Student: The target is a bacterial nucleotidyltransferase domain-containing protein: MTIKRLVLEKGKLVFEKFGIRKVILFGSVADNLCHERSDLDILVMPLSNDKYWEFRHELEEALDVPIDLYTKNDDPVIVKKILSRGETLYEI

The starting nanobody, numbered sequentially, is: QVQLQESGGGLVQAGGSLRLSCAASGNTFSLHDRGWYRQAPGKEREFVAAINRRGGTYYADSVKGRFTISRDNAKNTVYLQMNSLKPEDTAVYYCASSRTRYWGQGTQVTVSS

Structure prediction before any mutation:
């Protein structure tokens, strides 16, 4: 089972609950090049500011792996790179 | 283990300002996102603000434009600058990290009219 399949199977209900329409994985964990202490780099959108902390907590519990969560609030240059280079795992 | 220690609360008049601090010690390399919650008597704990390790910020609508979260990574400290305080901001303020479930004692903020 790939990390991508894990995220889809374990994360789907959380994405639905919070109205997430797009999920992009990137970085070393997404490429299966991770080390023990690597976080899963994940971009989601949309996510309202007041739901940020609740969403990240619920997603980390569902996946049972550490995440490094990115949103539209991050540096636009970084977000643009993720959108162009990352793997879209979930989009509705 | 990570220890989070809040400070900077107090009594202030409406329209005034306070700056809260949250110092982290211990195994701090596991810290990522830092944030603030508050809880007023008889109410559920409420999200206030968060900052990710890249400097991205998130605010509850009720504090946006009045509160500013910032971080000093060299000191492992997060700040909440609270301006234009209202009586509705009266609460115990707790800091938190995405990797820890520890809630300190909190710091009381009381805003008098």
């Amino acid at each position: 089972m790939t990390i991508k399949r894990l995220v889809l199977e374990k994360g789907k209900l959380v994405f639905e609950k919070f109205g997430i329409r797009k999920v992009i994985l990137f970085g070393s964990v997404a490429d299966n090049l991770c080390h023990e202490r690597s976080d899963l780099d994940i971009l989601v959108m949309p996510l309202s500011n007041d739901k940020y902390w609740e969403f990240r907590h619920e997603l980390e519990e569902a996946l049972d792996v550490p995440i490094d969560l990115y949103t539209k609030n991050d540096d636009p240059v970084i977000v643009k790179k993720i959108l162009s280079r990352g793997e879209t795992l979930y989009e509705i | 283990q990570v220890q989070l220690q809040e400070s900077g609360g107090g009594l202030v008049q409406a329209g005034g300002s306070l700056r809260l601090s949250c110092a982290a010690s211990g195994n701090t390399f596991s810290l990522h996102d830092r944030g603030w919650y508050r809880q007023a008597p008889g109410k559920e704990r409420e999200f206030v603000a968060a900052i990710n390790r890249r400097g991205g910020t998130y605010y509850a609508d009720s504090v946006k434009g009045r509160f500013t979260i910032s971080r000093d990574n060299a000191k492992n400290t997060v700040y909440l600058q609270m301006n234009s305080l209202k009586p509705e901001d009266t609460a115990v303020y707790y800091c938190a990290s995405s990797r820890t479930r520890y809630w300190g004692q909190g710091t009381q903020v009381t805003v008098s009219s």

All structures and changes in binding here are computed, not measured.

Binder T28, in CDR1, has no steady target contact. If we introduced T to N at position 28, should we expect the binder to improve?

Tutor: Yes, improvement is expected, so this variant becomes the reference. N28 makes no steady contact either. Binder R53 gains a hydrogen bond to the backbone of target I67, while binder S98 and R99 lose some packing, so any benefit seems indirect.

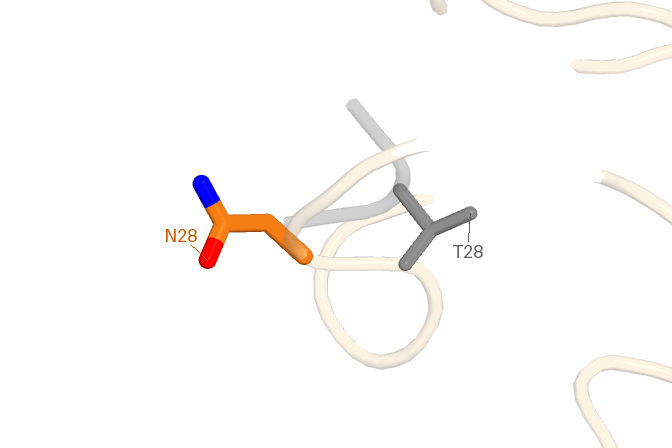
T to N at position 28, with no target residue near enough to draw; close-ups show old side chains gray, new ones orange and target residues blue. The close-ups each come from a single predicted structure, whose polar contacts are dashed; the description keeps to bonds found in a majority of the models.

Student: Binder G56, in CDR2, grazes target N73. Would G to D at position 56 make the binder better?

Tutor: Probably not; it looks worse. D56 hydrogen-bonds to target N49, but the binder sits differently. The original arrangement may depend on glycine's small size or flexibility.

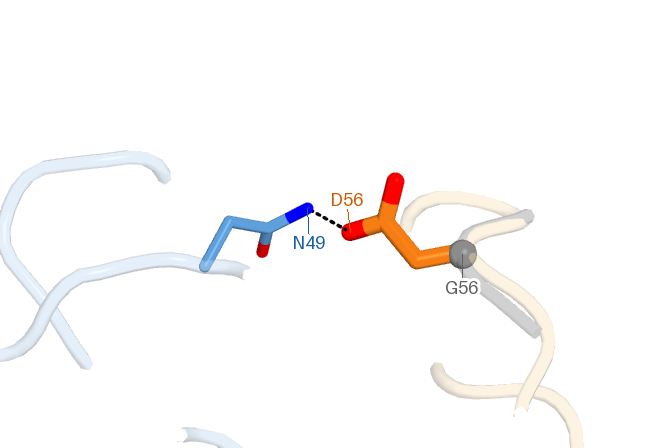
G to D at position 56 beside target N49, with the old binder laid onto the new pose.

Student: In CDR2, T57 makes a backbone hydrogen bond to target N73. Binder Y58 packs against target N49, Y52, T71 and N73 and hydrogen-bonds to T71. If the reference acquired T to S at position 57 and Y to W at position 58, which direction would binding move?

Tutor: Sharply downward, most likely. S57 has no steady contact, and W58 keeps most of the packing but loses T71. Both positions give up a hydrogen bond, so either substitution could be responsible.

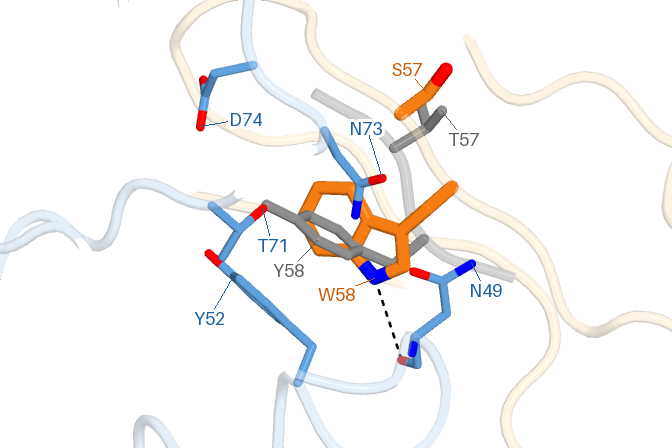
T to S at position 57 and Y to W at position 58, with target N49, Y52, T71 and N73.

Student: Binder R34, in CDR1, only brushes target W53. If we introduced R to M at position 34, should we expect an improvement?

Tutor: Yes, a gain is predicted, and this is the new reference. M34 touches W53 just as lightly, so contacts don't explain it. Perhaps an uncharged, hydrophobic side chain suits the nanobody's own fold here.

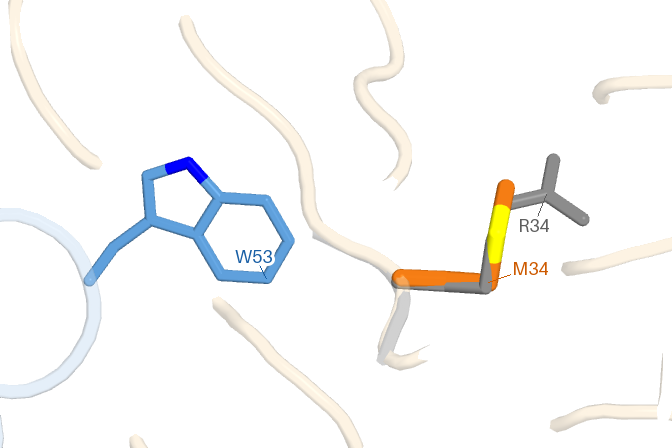
R to M at position 34, near target W53.

Student: Binder R101, in CDR3, forms a salt bridge with target E61. Would R to Y at position 101 help?

Tutor: Probably not; it looks unchanged, so we keep the reference. Y101 instead packs against target H57 and hydrogen-bonds to it. The salt bridge appears dispensable.

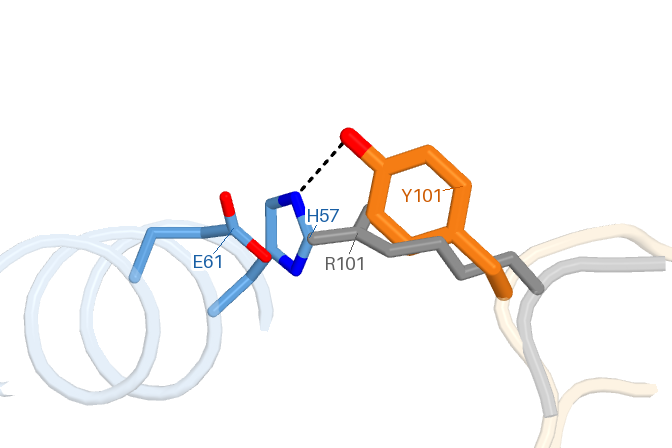
R to Y at position 101, with target H57 and E61.

Student: Binder R54, in CDR2, forms salt bridges with target D68 and D74, hydrogen-bonds to the L69 backbone and packs against Y70. Suppose we make R to A at position 54: where would binding go?

Tutor: Far downward, most likely. The variant cannot be placed on the target with confidence. A methyl group offers neither the reach nor the charge to join two aspartates, which suggests R54 is an anchor.

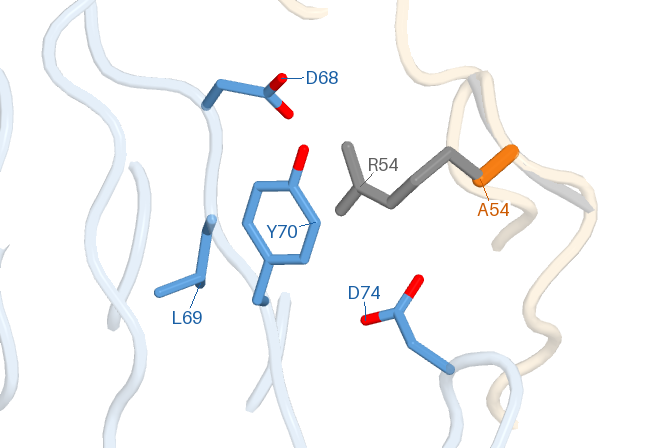
R to A at position 54, laid onto the earlier pose, with target D68, L69, Y70 and D74.

Student: Binder Y59, in CDR2, lightly touches target N49 and D50, and binder R101 still pairs with target E61. With Y to W at position 59 and R to K at position 101, should we expect improvement?

Tutor: Yes, improvement is expected, and both substitutions enter the reference. W59 packs against target N49 and makes a backbone-to-backbone hydrogen bond with D50, while K101 has no steady contact. The larger ring may seat this stretch more snugly, though neither substitution is tested alone.

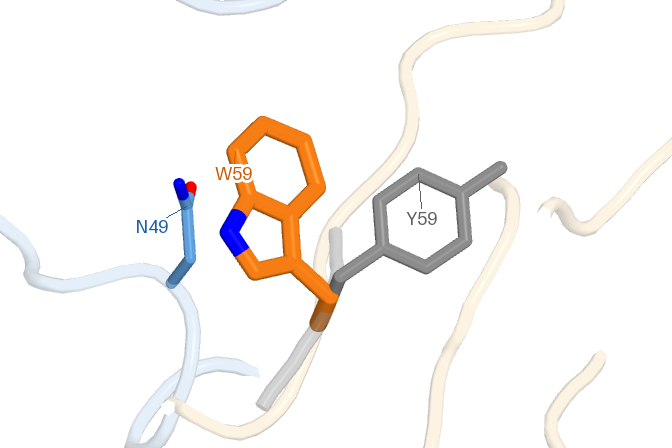
Y to W at position 59, beside target N49.

Student: Binder G35, in CDR1, barely reaches target W53. Would G to S at position 35 make the binder better?

Tutor: Probably not; it looks about the same, and G35 stays. S35 packs against W53, so there seems to be room for a small side chain but little reward.

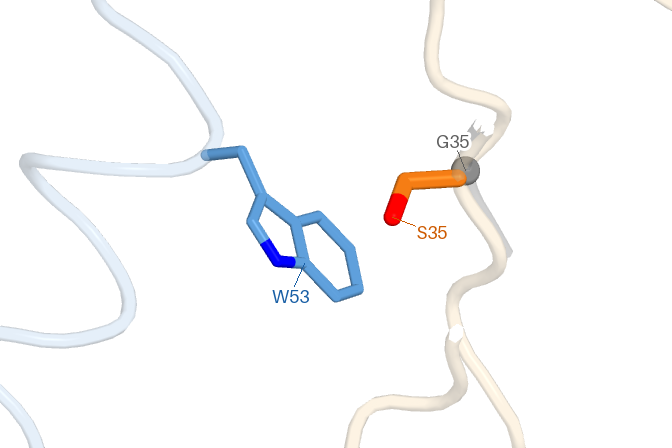
G to S at position 35, beside target W53.

Student: Binder Y58 still lies against target N49, Y52, T71 and N73. If the reference acquired Y to R at position 58, which way would binding move?

Tutor: Steeply downward, most likely, and no reliable pose emerges. A flexible, charged side chain is probably a poor replacement for a flat ring among these uncharged residues.

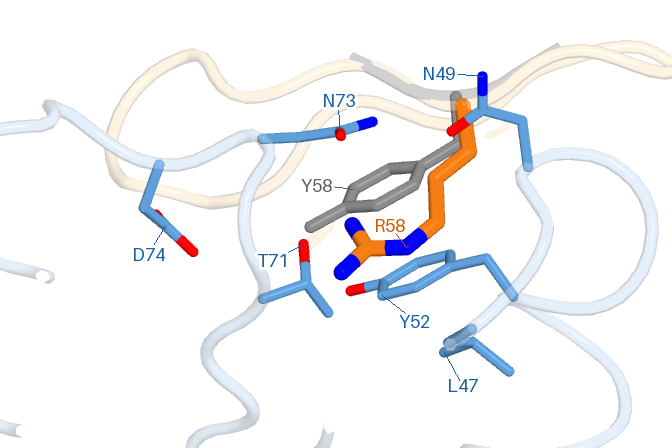
Y to R at position 58, laid onto the earlier pose, with target N49, Y52, T71 and N73.

Student: That tyrosine also hydrogen-bonds to target T71. If we introduced Y to W at position 58 alone, should we expect a gain?

Tutor: No, expect a large decline. W58 packs against the same four residues but lacks the hydrogen bond, and binder W59 loses its contacts with target N49 and D50. The site seems to need tyrosine's size and hydroxyl, beyond just an aromatic ring.

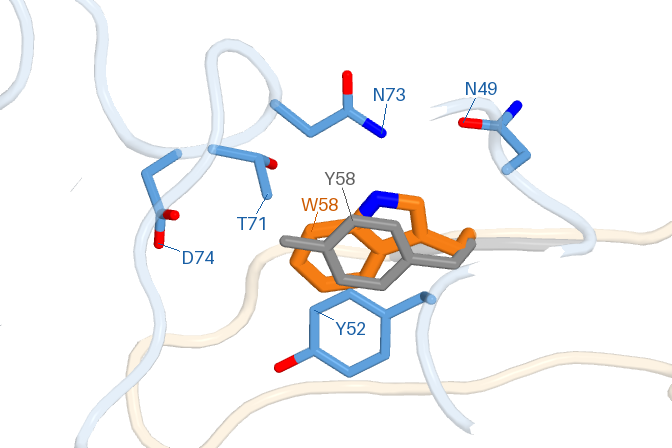
Y to W at position 58, with target N49, Y52, T71 and N73.

Student: Binder M34 grazes target W53. Binder R53, in CDR2, forms salt bridges with target D39 and D68, packs against D68 and hydrogen-bonds to the I67 backbone, though it lies near the positive R56. Would M to V at position 34 with R to H at position 53 help?

Tutor: Probably not; it looks far worse. V34 still grazes W53. H53 packs against D68 and hydrogen-bonds to it, but both salt bridges and the I67 bond disappear, as does binder N52's bond to target D74. Losing charge beside an acidic patch is a plausible cause, though valine may contribute.

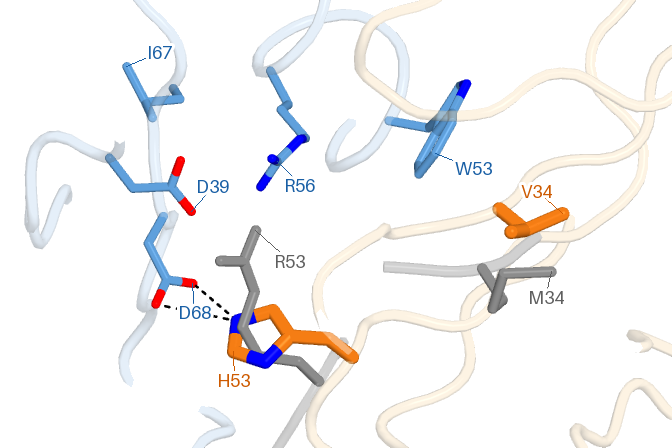
M to V at position 34 and R to H at position 53, with target D39, W53, R56, I67 and D68.

Student: Binder R54 bridges target D68 and D74 and rests against Y70. Given R to Y at position 54, which direction would binding take?

Tutor: Strongly downward, most likely, with no trustworthy pose. Tyrosine offers bulk and a hydrogen-bond donor, but those apparently cannot replace a positive charge between two carboxylates.

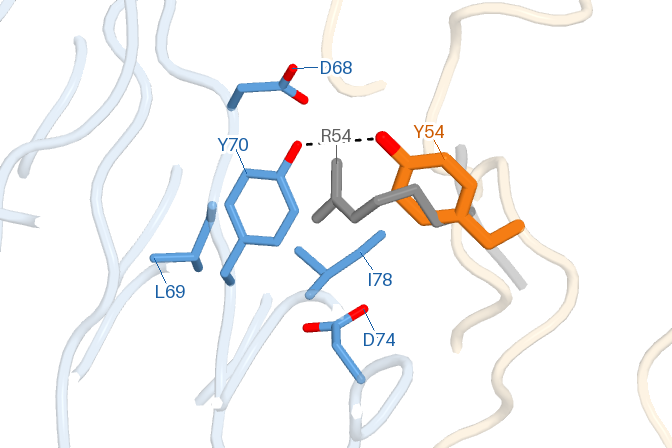
R to Y at position 54, with target D68, L69, Y70 and D74.

Student: Binder S98, in CDR3, only skims target W53, R56 and E60. If we introduced S to P at position 98, should we expect improvement?

Tutor: No, expect a steep decline. P98 packs against W53 and R56, so lost contact is not the explanation. Proline restricts the backbone and removes its amide hydrogen, which may strain this short loop.

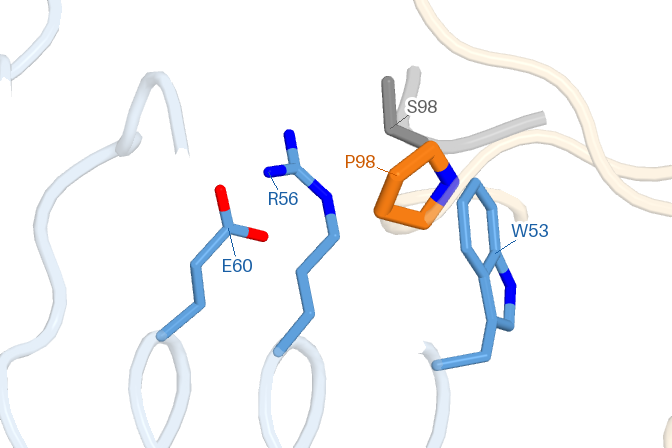
S to P at position 98, with target W53, R56 and E60.

Student: Besides its salt bridges, binder R54 has that packing against target Y70. Would R to I at position 54 make the binder better?

Tutor: Probably not; it looks much worse, and the pose is again uncertain. Like alanine and tyrosine, isoleucine leaves the aspartates without a charged partner, and hydrophobic bulk does not seem to compensate.

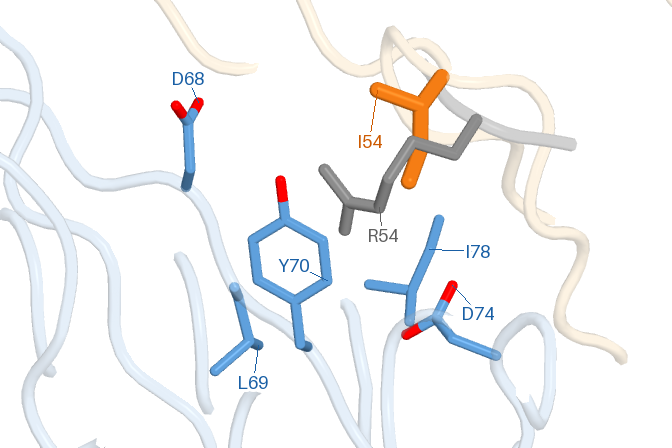
R to I at position 54, with target D68, L69, Y70 and D74.

Student: Binder G56 has just its faint contact with target N73. If the reference acquired G to H at position 56, where would binding move?

Tutor: Downward, most likely. H56 hydrogen-bonds to the backbones of target N73 and D75 and packs against N73 and D74. Both replacements here add contacts yet fare worse, suggesting that the turn prefers glycine's backbone freedom.

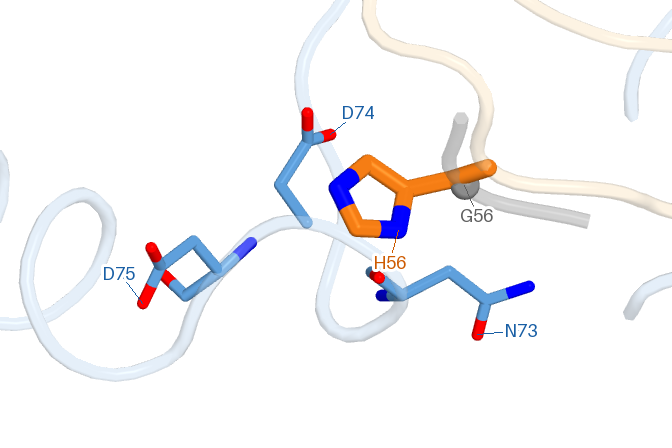
G to H at position 56, with target N73, D74 and D75.

Student: Binder G35 and, in CDR3, S97 each brush target W53. With G to S at position 35 and S to T at position 97, should we expect a gain?

Tutor: No, expect a large decline. S35 packs against W53 and hydrogen-bonds to it, T97 barely reaches it, and binder R53 loses its bond to target I67. Since S35 alone looks neutral, suspicion falls on threonine's extra methyl or on the combination.

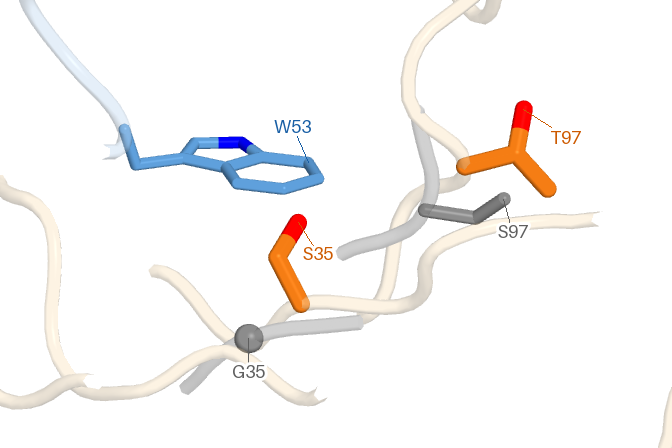
G to S at position 35 and S to T at position 97, near target W53.

Student: Binder M34 lightly touches target W53, and binder N52, in CDR2, hydrogen-bonds to target D74. Would M to I at position 34 with N to L at position 52 help?

Tutor: Probably not; it looks far worse. I34 remains a marginal contact. L52 packs against target Y52 but cannot hydrogen-bond to D74, and binder A50 and R53 lose some packing. A hydrophobic group may be unwelcome beside that aspartate, but the substitutions cannot be separated.

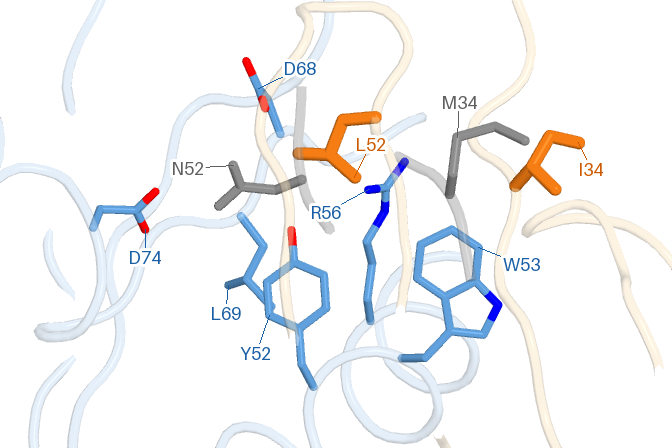
M to I at position 34 and N to L at position 52, with target Y52, W53 and D74.

Student: Which design comes out best, and what does this target want?

Tutor: The best carries T to N at position 28, R to M at position 34, Y to W at position 59 and R to K at position 101. It is predicted to bind far better than the start, with a confidently modelled interface: QVQLQESGGGLVQAGGSLRLSCAASGNNFSLHDMGWYRQAPGKEREFVAAINRRGGTYWADSVKGRFTISRDNAKNTVYLQMNSLKPEDTAVYYCASSRTKYWGQGTQVTVSS

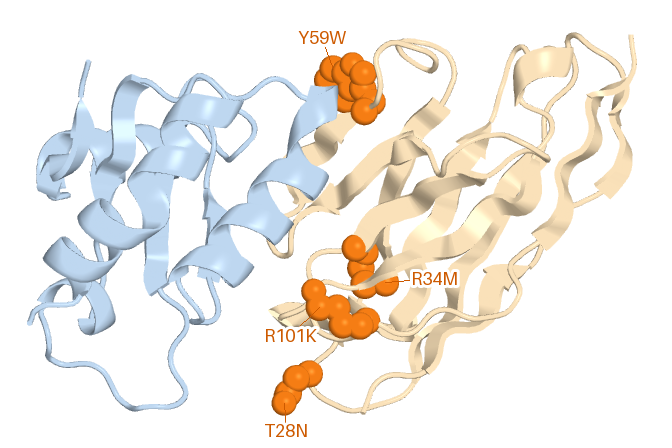
The final complex, with the target pale blue, the binder pale orange and side chains that differ from the start as orange spheres.

Tutor: The predictions favor an interface led by CDR2. They want arginine at binder position 54, between target D68 and D74, and tyrosine at 58, combining packing with a hydrogen bond to target T71. Binder R53, facing target D39 and D68, and N52, bonding to target D74, also look worth keeping, though each is changed only in a pair.

Binder F47, A50 and A96 cover target W53, while binder D33 and R99 pair with target R56 and D39; these are untested. The predictions favor methionine over arginine at 34, probably favor tryptophan at 59, and leave 101 fairly free.

They argue against uncharged residues at 54, tryptophan or arginine at 58, replacing glycine at 56, proline at 98, and threonine at 97 alongside serine at 35. Extra contacts alone are no assurance of better predicted binding.